Side-chain replacements in a minibinder for SsrA-binding protein

The target is SsrA-binding protein from Katanobacteria, possibly a single domain of it: MLLVKNRRARYDYEILDTYTAGVVLYGYEVKSVREGNVNFEGAFVQVIGGEAFAVNLQIGRYSHQSQQYNEKEARRTRKLLLNKKEVLRLAQSTSLKGHFAIPLALILQHNLVKLELGVARSKKKYQKKQVLVERQVERDLQRARKAL

The starting design is a minibinder of 69 residues: PTLEERQLSLLERFRENRPHFSDEDLAEFKIIEAMYKDYMKEYGSRIGEPEVFSIYLMYAFLAKMAADQ

In silico complex, binder last:
């Protein structure tokens, strides 16, 4: 059952492949999602260290929620539940130049909230510009792996 | 603006302004890169904490998008 859809995704990008991932939500987040109060702008899916994360996915305030809504918690990084084969395939797909992963929908499947995500690429040609930052990202990944 | 605010703003521009970085977006990424280096110099030992990890994830994504140009 579709709860909320990222309506801009197919307009902005070519969707090459799709996955369905588990995502753990608080009860009030499930209620917000059922109201369609989700913002997909700037949200993406990252595969790092053999795990997948939904980043910058905003789940807004539920209409009957207390005034203590925390906007920072609304965009909290959420670990995604995929099997090892799916994570590996997703990592390989998103490693390709011009390829990345984005959330497509939140759905209800077997009474559990799932995130539908897709491997996307740009519909436009890119000019080549090189940004040499890979060493810093790899060093930070190694630190993250030790901390996890 | 903070590093987190700049990262969020650039992420939103990336989606809204089509799936490529303009020269202006690349200039903004250079500012983010410099701020990220300073941030991780101070906070990198705490990368296991949710806030620091989120900064890392956003940076890694933006860096890939910039490099794919």
């Amino acid at each position: 059952m579709l709860l909320v859809k990222n309506r801009r995704a197919r307009y902005d990008y070519e969707i090459l492949d799709t996955y369905t991932a588990g995502v753990v939500l608080y009860g009030y987040e499930v209620k917000s999602v059922r109201e369609g109060n989700v913002n997909f702008e700037g949200a993406f899916v990252q595969v790092i260290g053999g795990e997948a994360f939904a980043v910058n996915l905003q789940i807004g305030r539920y209409s009957h929620q207390s005034q203590q809504y925390n906007e920072k918690e609304a965009r909290r990084t959420r670990k995604l539940l995929l099997n090892k084969k799916e994570v590996l395939r997703l990592a390989q797909s998103t490693s390709l130049k011009g390829h990345f992963a984005i959330p497509l929908a939140l759905i209800l499947q077997h009474n559990l909230v799932k995130l539908e995500l897709g491997v996307a690429r740009s519909k436009k040609k890119y000019q080549k510009k090189q940004v040499l930052v890979e060493r810093q990202v790899e060093r930070d990944l190694q630190r993250a792996r030790k901390a996890l | 603006p903070t590093l987190e605010e700049r990262q969020l703003s650039l992420l939103e521009r990336f989606r809204e302004n089509r799936p490529h970085f303009s020269d202006e977006d690349l200039a903004e990424f250079k500012i983010i890169e410099a701020m990220y280096k300073d941030y991780m110099k101070e906070y990198g030992s705490r990368i296991g904490e949710p806030e620091v990890f989120s900064i890392y994830l956003m940076y890694a994504f933006l860096a890939k998008m910039a490099a794919d140009q």

In the starting model, binder helices 1 and 3 lie against a site that includes the target's hydrophobic F44, I48, F53, V55 and F100. Target Y13, E41, N56 and R75 meet helix 1, and the target segment from T94 to H99 meets the end of helix 3. Further contacts run along the target's C-terminal stretch, from Y126 to A144. All structures and effects here come from comparing computed models of the interface, and none is measured. Each round alters the working design, meaning the best one so far.

1. R15F, in binder helix 1, is expected to hurt badly. The arginine rests against target Y13, and with phenylalanine in its place the binder has no reliable modelled position. The replacement trades a flexible, charged side chain for a rigid ring, but the contacts do not show why this sequence tolerates it so poorly.

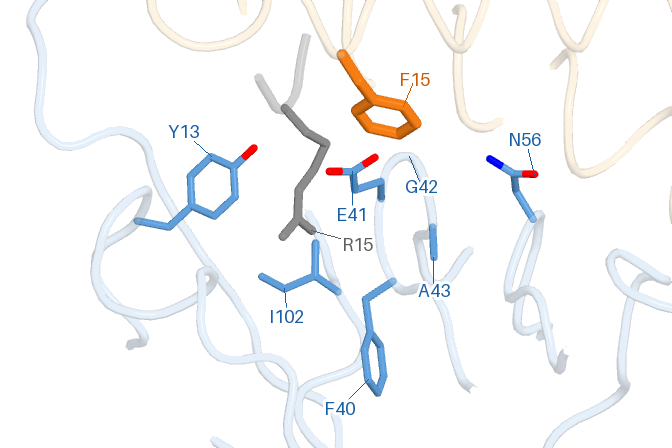
R15F overlaid on the earlier pose, with the old side chain gray, the new one orange and target residues, including Y13, E41 and I102, blue. Here and below, any dashes link polar atoms that lie close in one sampled model; the text goes by what most predictions agree on, which may be fewer bonds.

2. With A66L, in helix 3, predicted affinity decreases. Leucine touches target V131 just as alanine does. Binder R15 gains a salt bridge to target D12, but binder Y56, L57 and K64 lose contact with target V137, F53 and S95, respectively. The extra bulk may shift the helix without finding a new partner.

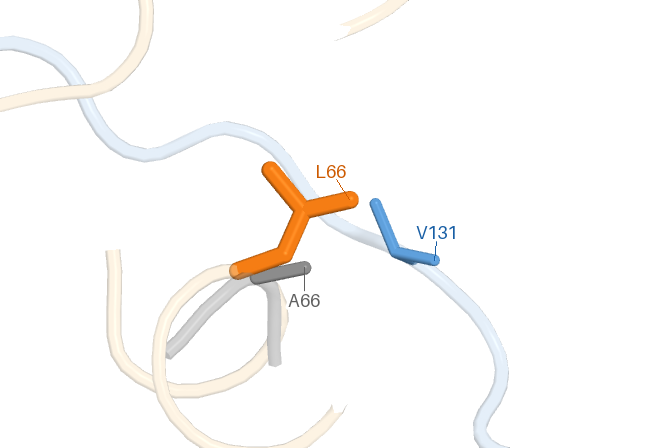
A66L beside target V131.

3. G48V, in the loop before helix 3, is computed to be strongly unfavorable. The glycine only grazes target A147, and the valine variant cannot be placed with confidence. Glycine allows backbone angles that a branched residue resists, so the cost may lie in the shape of the binder's own loop.

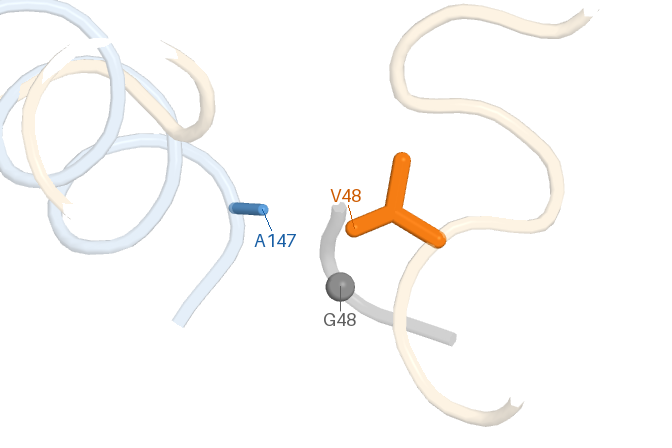
G48V overlaid on the earlier pose, near target A147.

4. D68E, at the end of helix 3, is expected to hurt. Aspartate lies against target K97 and G98 and hydrogen bonds to the G98 backbone. Glutamate keeps the bond and the K97 contact but no longer packs against G98. Binder K64 also loses target T94 and S95, and binder H20 loses target Y126. Since the charge is unchanged, the added length is the likely problem.

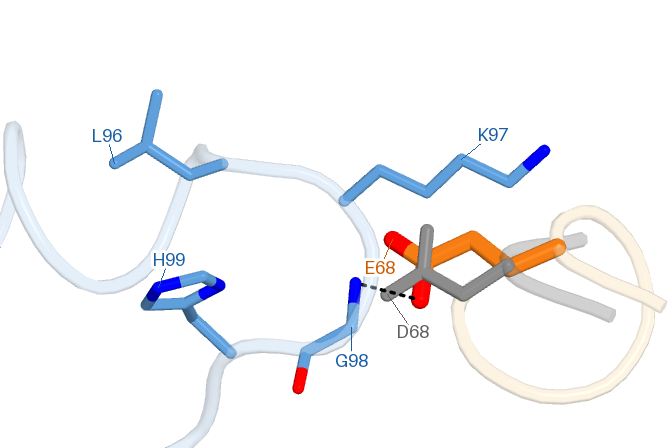
D68E with target L96, K97, G98 and H99.

5. Predicted affinity decreases sharply with L57F in helix 3. Leucine sits among target Q46, I48, F53 and V55. Phenylalanine keeps these neighbors and adds T77, but binder F53 parts from target F53, and binder K64 from target T94 and S95. The ring probably props the helix out of position, so a residue can gain contacts at its neighbors' expense.

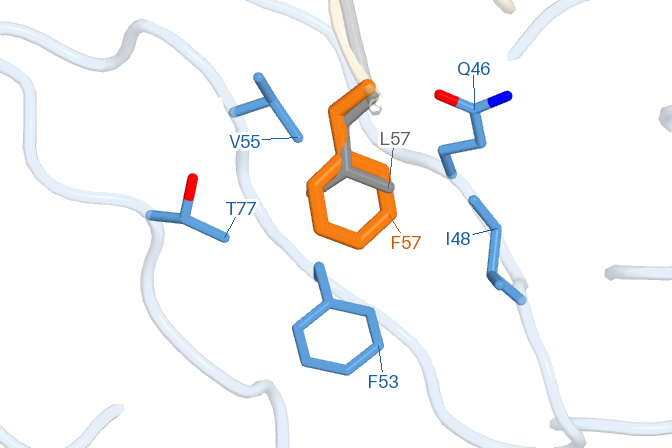
L57F among target Q46, I48, F53, V55 and T77.

6. S54L, also in helix 3, is computed to be highly unfavorable. Serine makes only glancing contact with target T77, and the leucine variant yields no dependable complex. There may be too little room here for a long hydrophobic side chain.

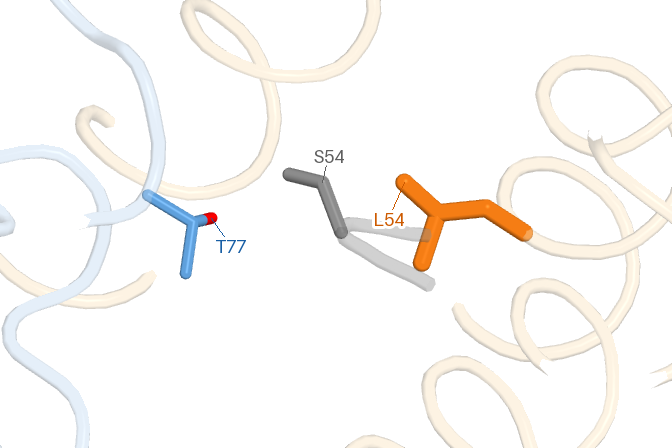
S54L overlaid on the earlier pose, beside target T77.

7. H20F, in the loop after helix 1, and D68R together are expected to hurt severely. Beforehand, the histidine touches target Y126 and the aspartate holds target K97 and G98; afterward, the binder's placement is uncertain. A long, positive arginine beside target K97 is a plausible cause, but this round cannot separate the two replacements.

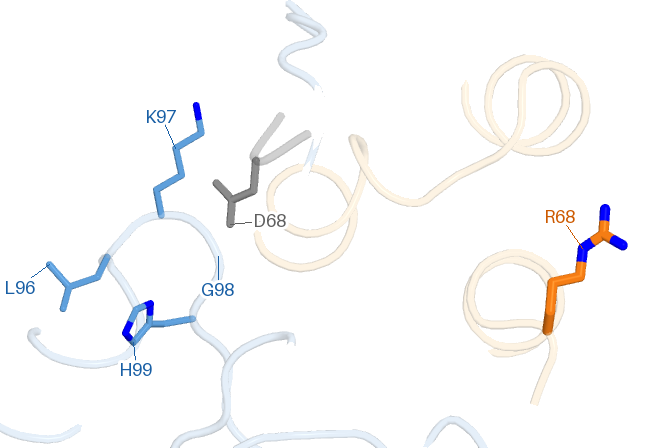
D68R overlaid on the earlier pose, with target L96 through H99.

8. With R18G, in the loop after helix 1, predicted affinity increases, and the variant becomes the working design. Arginine merely brushes target K124, glycine has no stable partner, and the salt bridge from binder E51 to target K72 disappears. These contacts do not explain the gain. A freer loop, or less positive charge near target K124, might contribute.

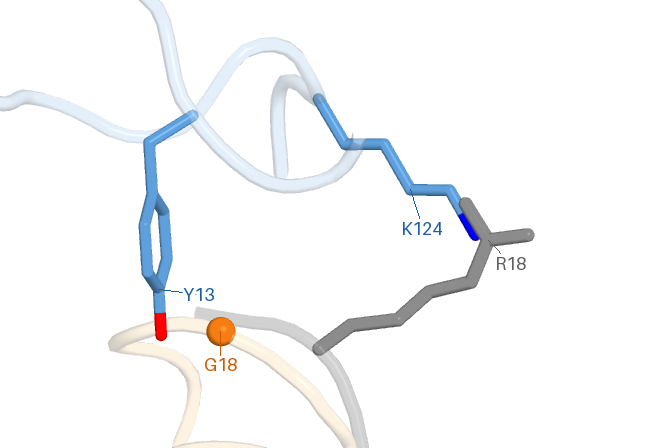
R18G near target Y13 and K124.

9. The pairing of L11F in helix 1 with A66I in helix 3 is computed to be very unfavorable. Position 11 exchanges its contact with target F44 for one with G42, while position 66 loses its faint touch on target V131 and V133. Binder E12 gains a hydrogen bond to the target G42 backbone, and binder E51 regains target K72. Leaving the F44 ring may outweigh those gains, though either replacement could be responsible.

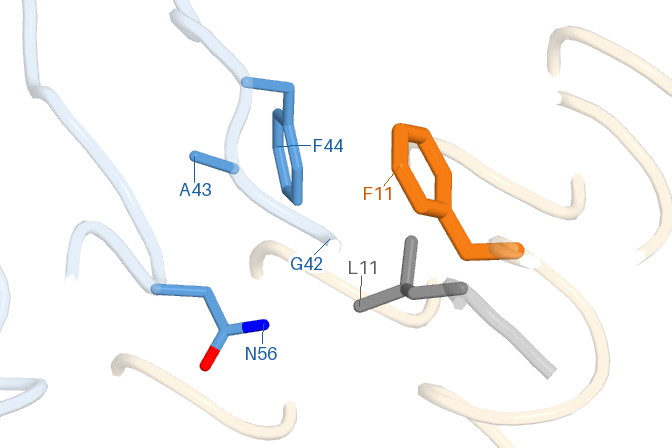
L11F with target G42, A43, F44 and N56.

10. R15F, now made alongside G18, is expected to help and is carried forward. In this background the arginine lies against target E41, close to the like charge of target R8. Phenylalanine instead nestles among target Y13, G42, F44, F100 and I102, and a backbone hydrogen bond links it to Y13. Binder M65 also reaches target G98. Burying a ring in this largely aromatic patch probably supplies the benefit. Only R18G distinguishes this variant from that of round 1, so the effect depends on context, perhaps because glycine lets the end of helix 1 settle differently.

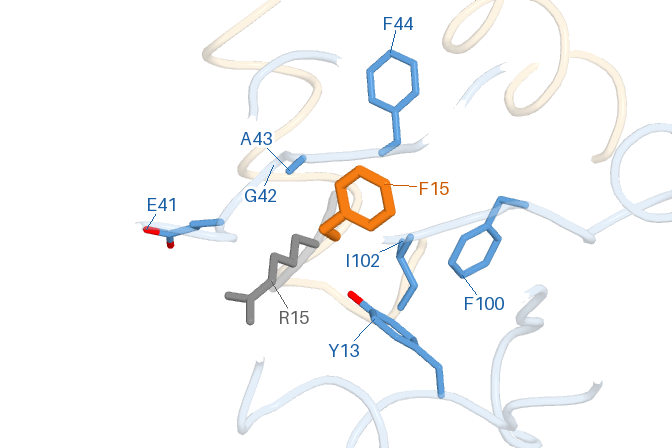
R15F among target Y13, G42, F44, F100 and I102.

11. Predicted affinity decreases when E16D in helix 1 is combined with F61A in helix 3. Aspartate forms a salt bridge with target R8 but, like glutamate, stays near the negative target E41. Alanine keeps the ring's contact with target F44 but cannot reach F100, and binder M65 loses target G98 and F100. Thinner hydrophobic packing is a likely cause, although F61A is not tested alone.

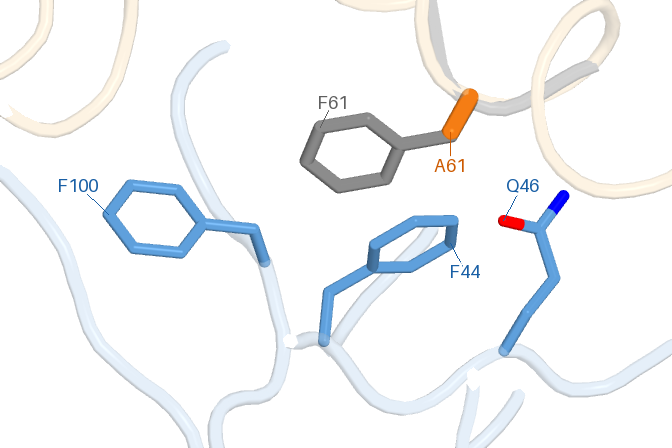
F61A with target F44, Q46 and F100.

12. F61V and K64Y, both in helix 3, are jointly expected to hurt a great deal. In the working design, F61 spans target F44 and F100, while K64 hydrogen bonds to the target backbone at T94, L96 and H99. The variant gives no trustworthy arrangement to inspect. Valine has less reach than phenylalanine and tyrosine lacks lysine's ammonium group, so both may contribute.

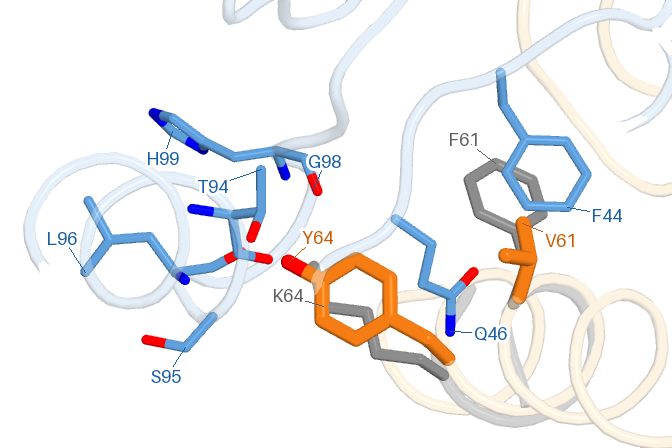
K64Y and F61V overlaid on the earlier pose, near target F44, Q46, T94, L96 and H99.

13. S54P is computed to be about neutral, and the working design keeps serine. Proline skims target T77 much as serine does. It often disrupts helices, but may be tolerated this early in helix 3. Taken with round 6, this suggests that compactness matters more here than the hydroxyl group.

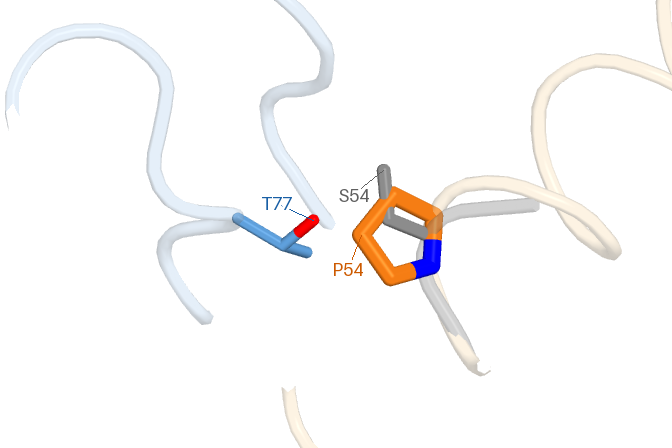
S54P beside target T77.

14. With L8I, in helix 1, predicted affinity decreases steeply. Leucine leans on target N56 and R75, whereas the isoleucine variant finds no convincing position. The two residues are the same size, but isoleucine branches next to the backbone, which may suit the helix or the local packing less well.

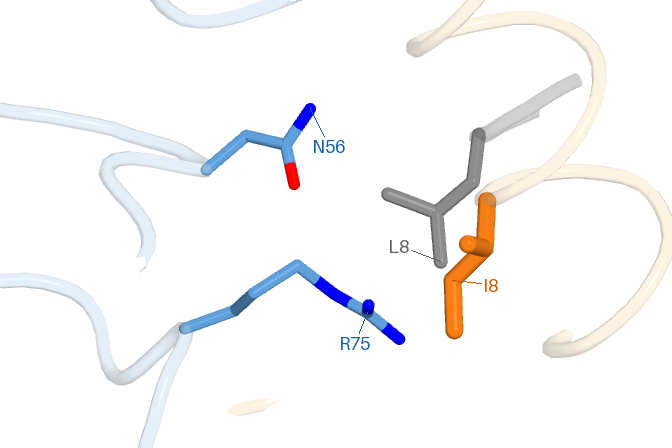
L8I overlaid on the earlier pose, with target N56 and R75.

15. K64V is computed to be strongly unfavorable. Lysine lies along target S95 and bonds to the backbone of target T94, L96 and H99. Valine makes no lasting contact, and binder M65 and D68 both stop packing against target G98. The exposed carbonyl oxygens of this segment appear to call for a long hydrogen bond donor, and valine is short and nonpolar.

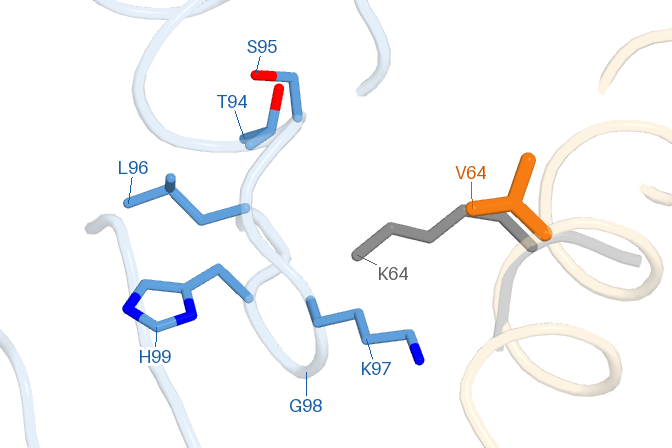
K64V facing target T94 through H99.

16. D68Y is expected to hurt greatly. Tyrosine still touches target K97 but gives up aspartate's packing and hydrogen bond at G98. Binder K64 also loses target S95 and its bonds to target L96 and H99. As in round 4, a larger residue at 68 seems to disturb the lysine one helical turn away.

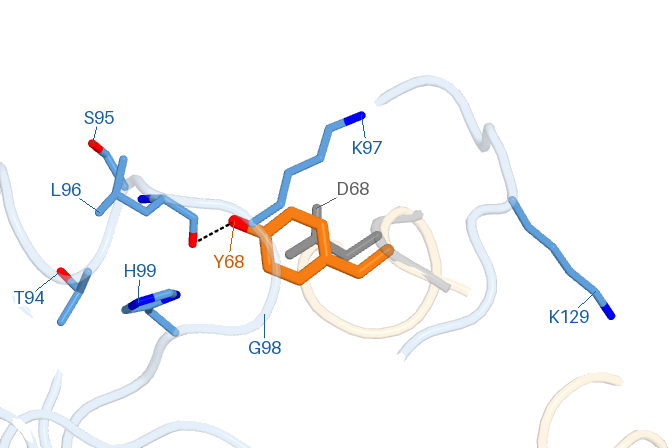
D68Y with the old binder overlaid on the new pose, showing target T94 through H99 and K129.

17. P19G, in the loop after helix 1, leaves predicted affinity essentially unchanged and is not kept. Proline's packing against target Y13, F100 and S122 fades to a light touch, and binder M65 loses target G98. In exchange, binder F14 meets target F100, and binder N17 and G18 form backbone hydrogen bonds with target K124 and S122, respectively. The gains and losses appear to cancel.

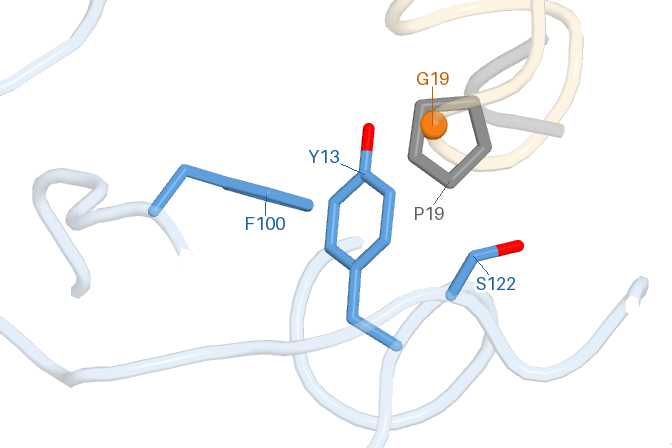
P19G with target Y13, F100 and S122.

18. L8R and E16R, both in helix 1, are together computed to be favorable and enter the working design. Binder R8 hydrogen bonds to target N56, which leucine only packs against, and stays against target R75 despite their like charges. Binder R16 has no persistent contact, but its arrival removes a negative charge near target E41. Binder S54 also gains a hydrogen bond to target T77. The new bonds, the relief of repulsion or both could account for the result.

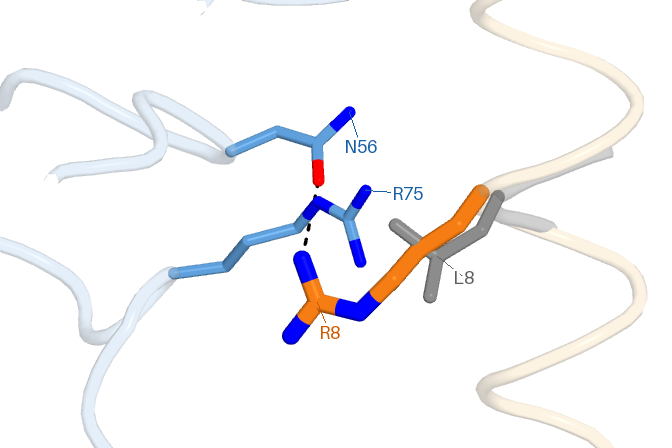
L8R with target N56 and R75.

The best design overall carries L8R, R15F, E16R and R18G. It has a confidently modelled interface and is predicted to be far better than the start: PTLEERQRSLLERFFRNGPHFSDEDLAEFKIIEAMYKDYMKEYGSRIGEPEVFSIYLMYAFLAKMAADQ

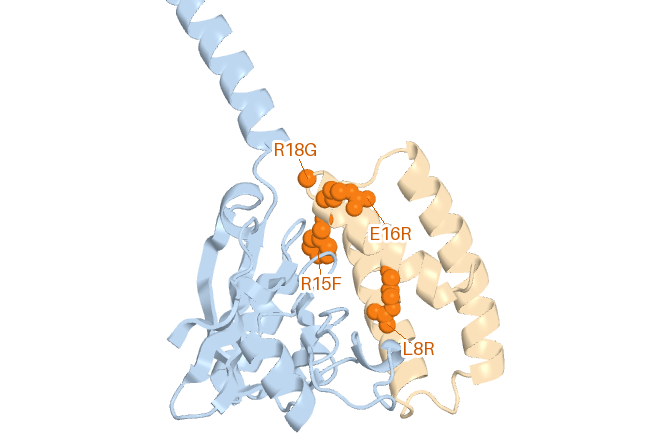
The whole final complex, with the target pale blue, the binder pale orange and the side chains that differ from the start as orange spheres.

The predictions favor a binder that covers the target's hydrophobic patch around F44 and F100; the starting contacts from target Y126 onward are absent from the final interface. Binder F15 and F61 supply aromatic rings, supported by L11, M58 and M65, although F15 helps only once G18 is present. Beside target I48, F53 and V55, binder position 57 does better with leucine than with a larger ring.

At the polar edge, the models favor lysine at binder position 64 and the short aspartate at 68, both bonding to the target backbone between T94 and H99. On helix 1, they favor arginines at 8 and 16 as a pair, which provides a hydrogen bond to target N56 and removes an acid near target E41. Binder position 54 is best kept compact and position 48 left as glycine, while 19 accepts proline or glycine.

The changes computed to be worth avoiding are bulky side chains at binder positions 54, 57, 66 and 68, isoleucine at 8, and valine at 48 or 64. Shrinking F61 or enlarging L11 is also suspect, though that evidence comes only from paired replacements.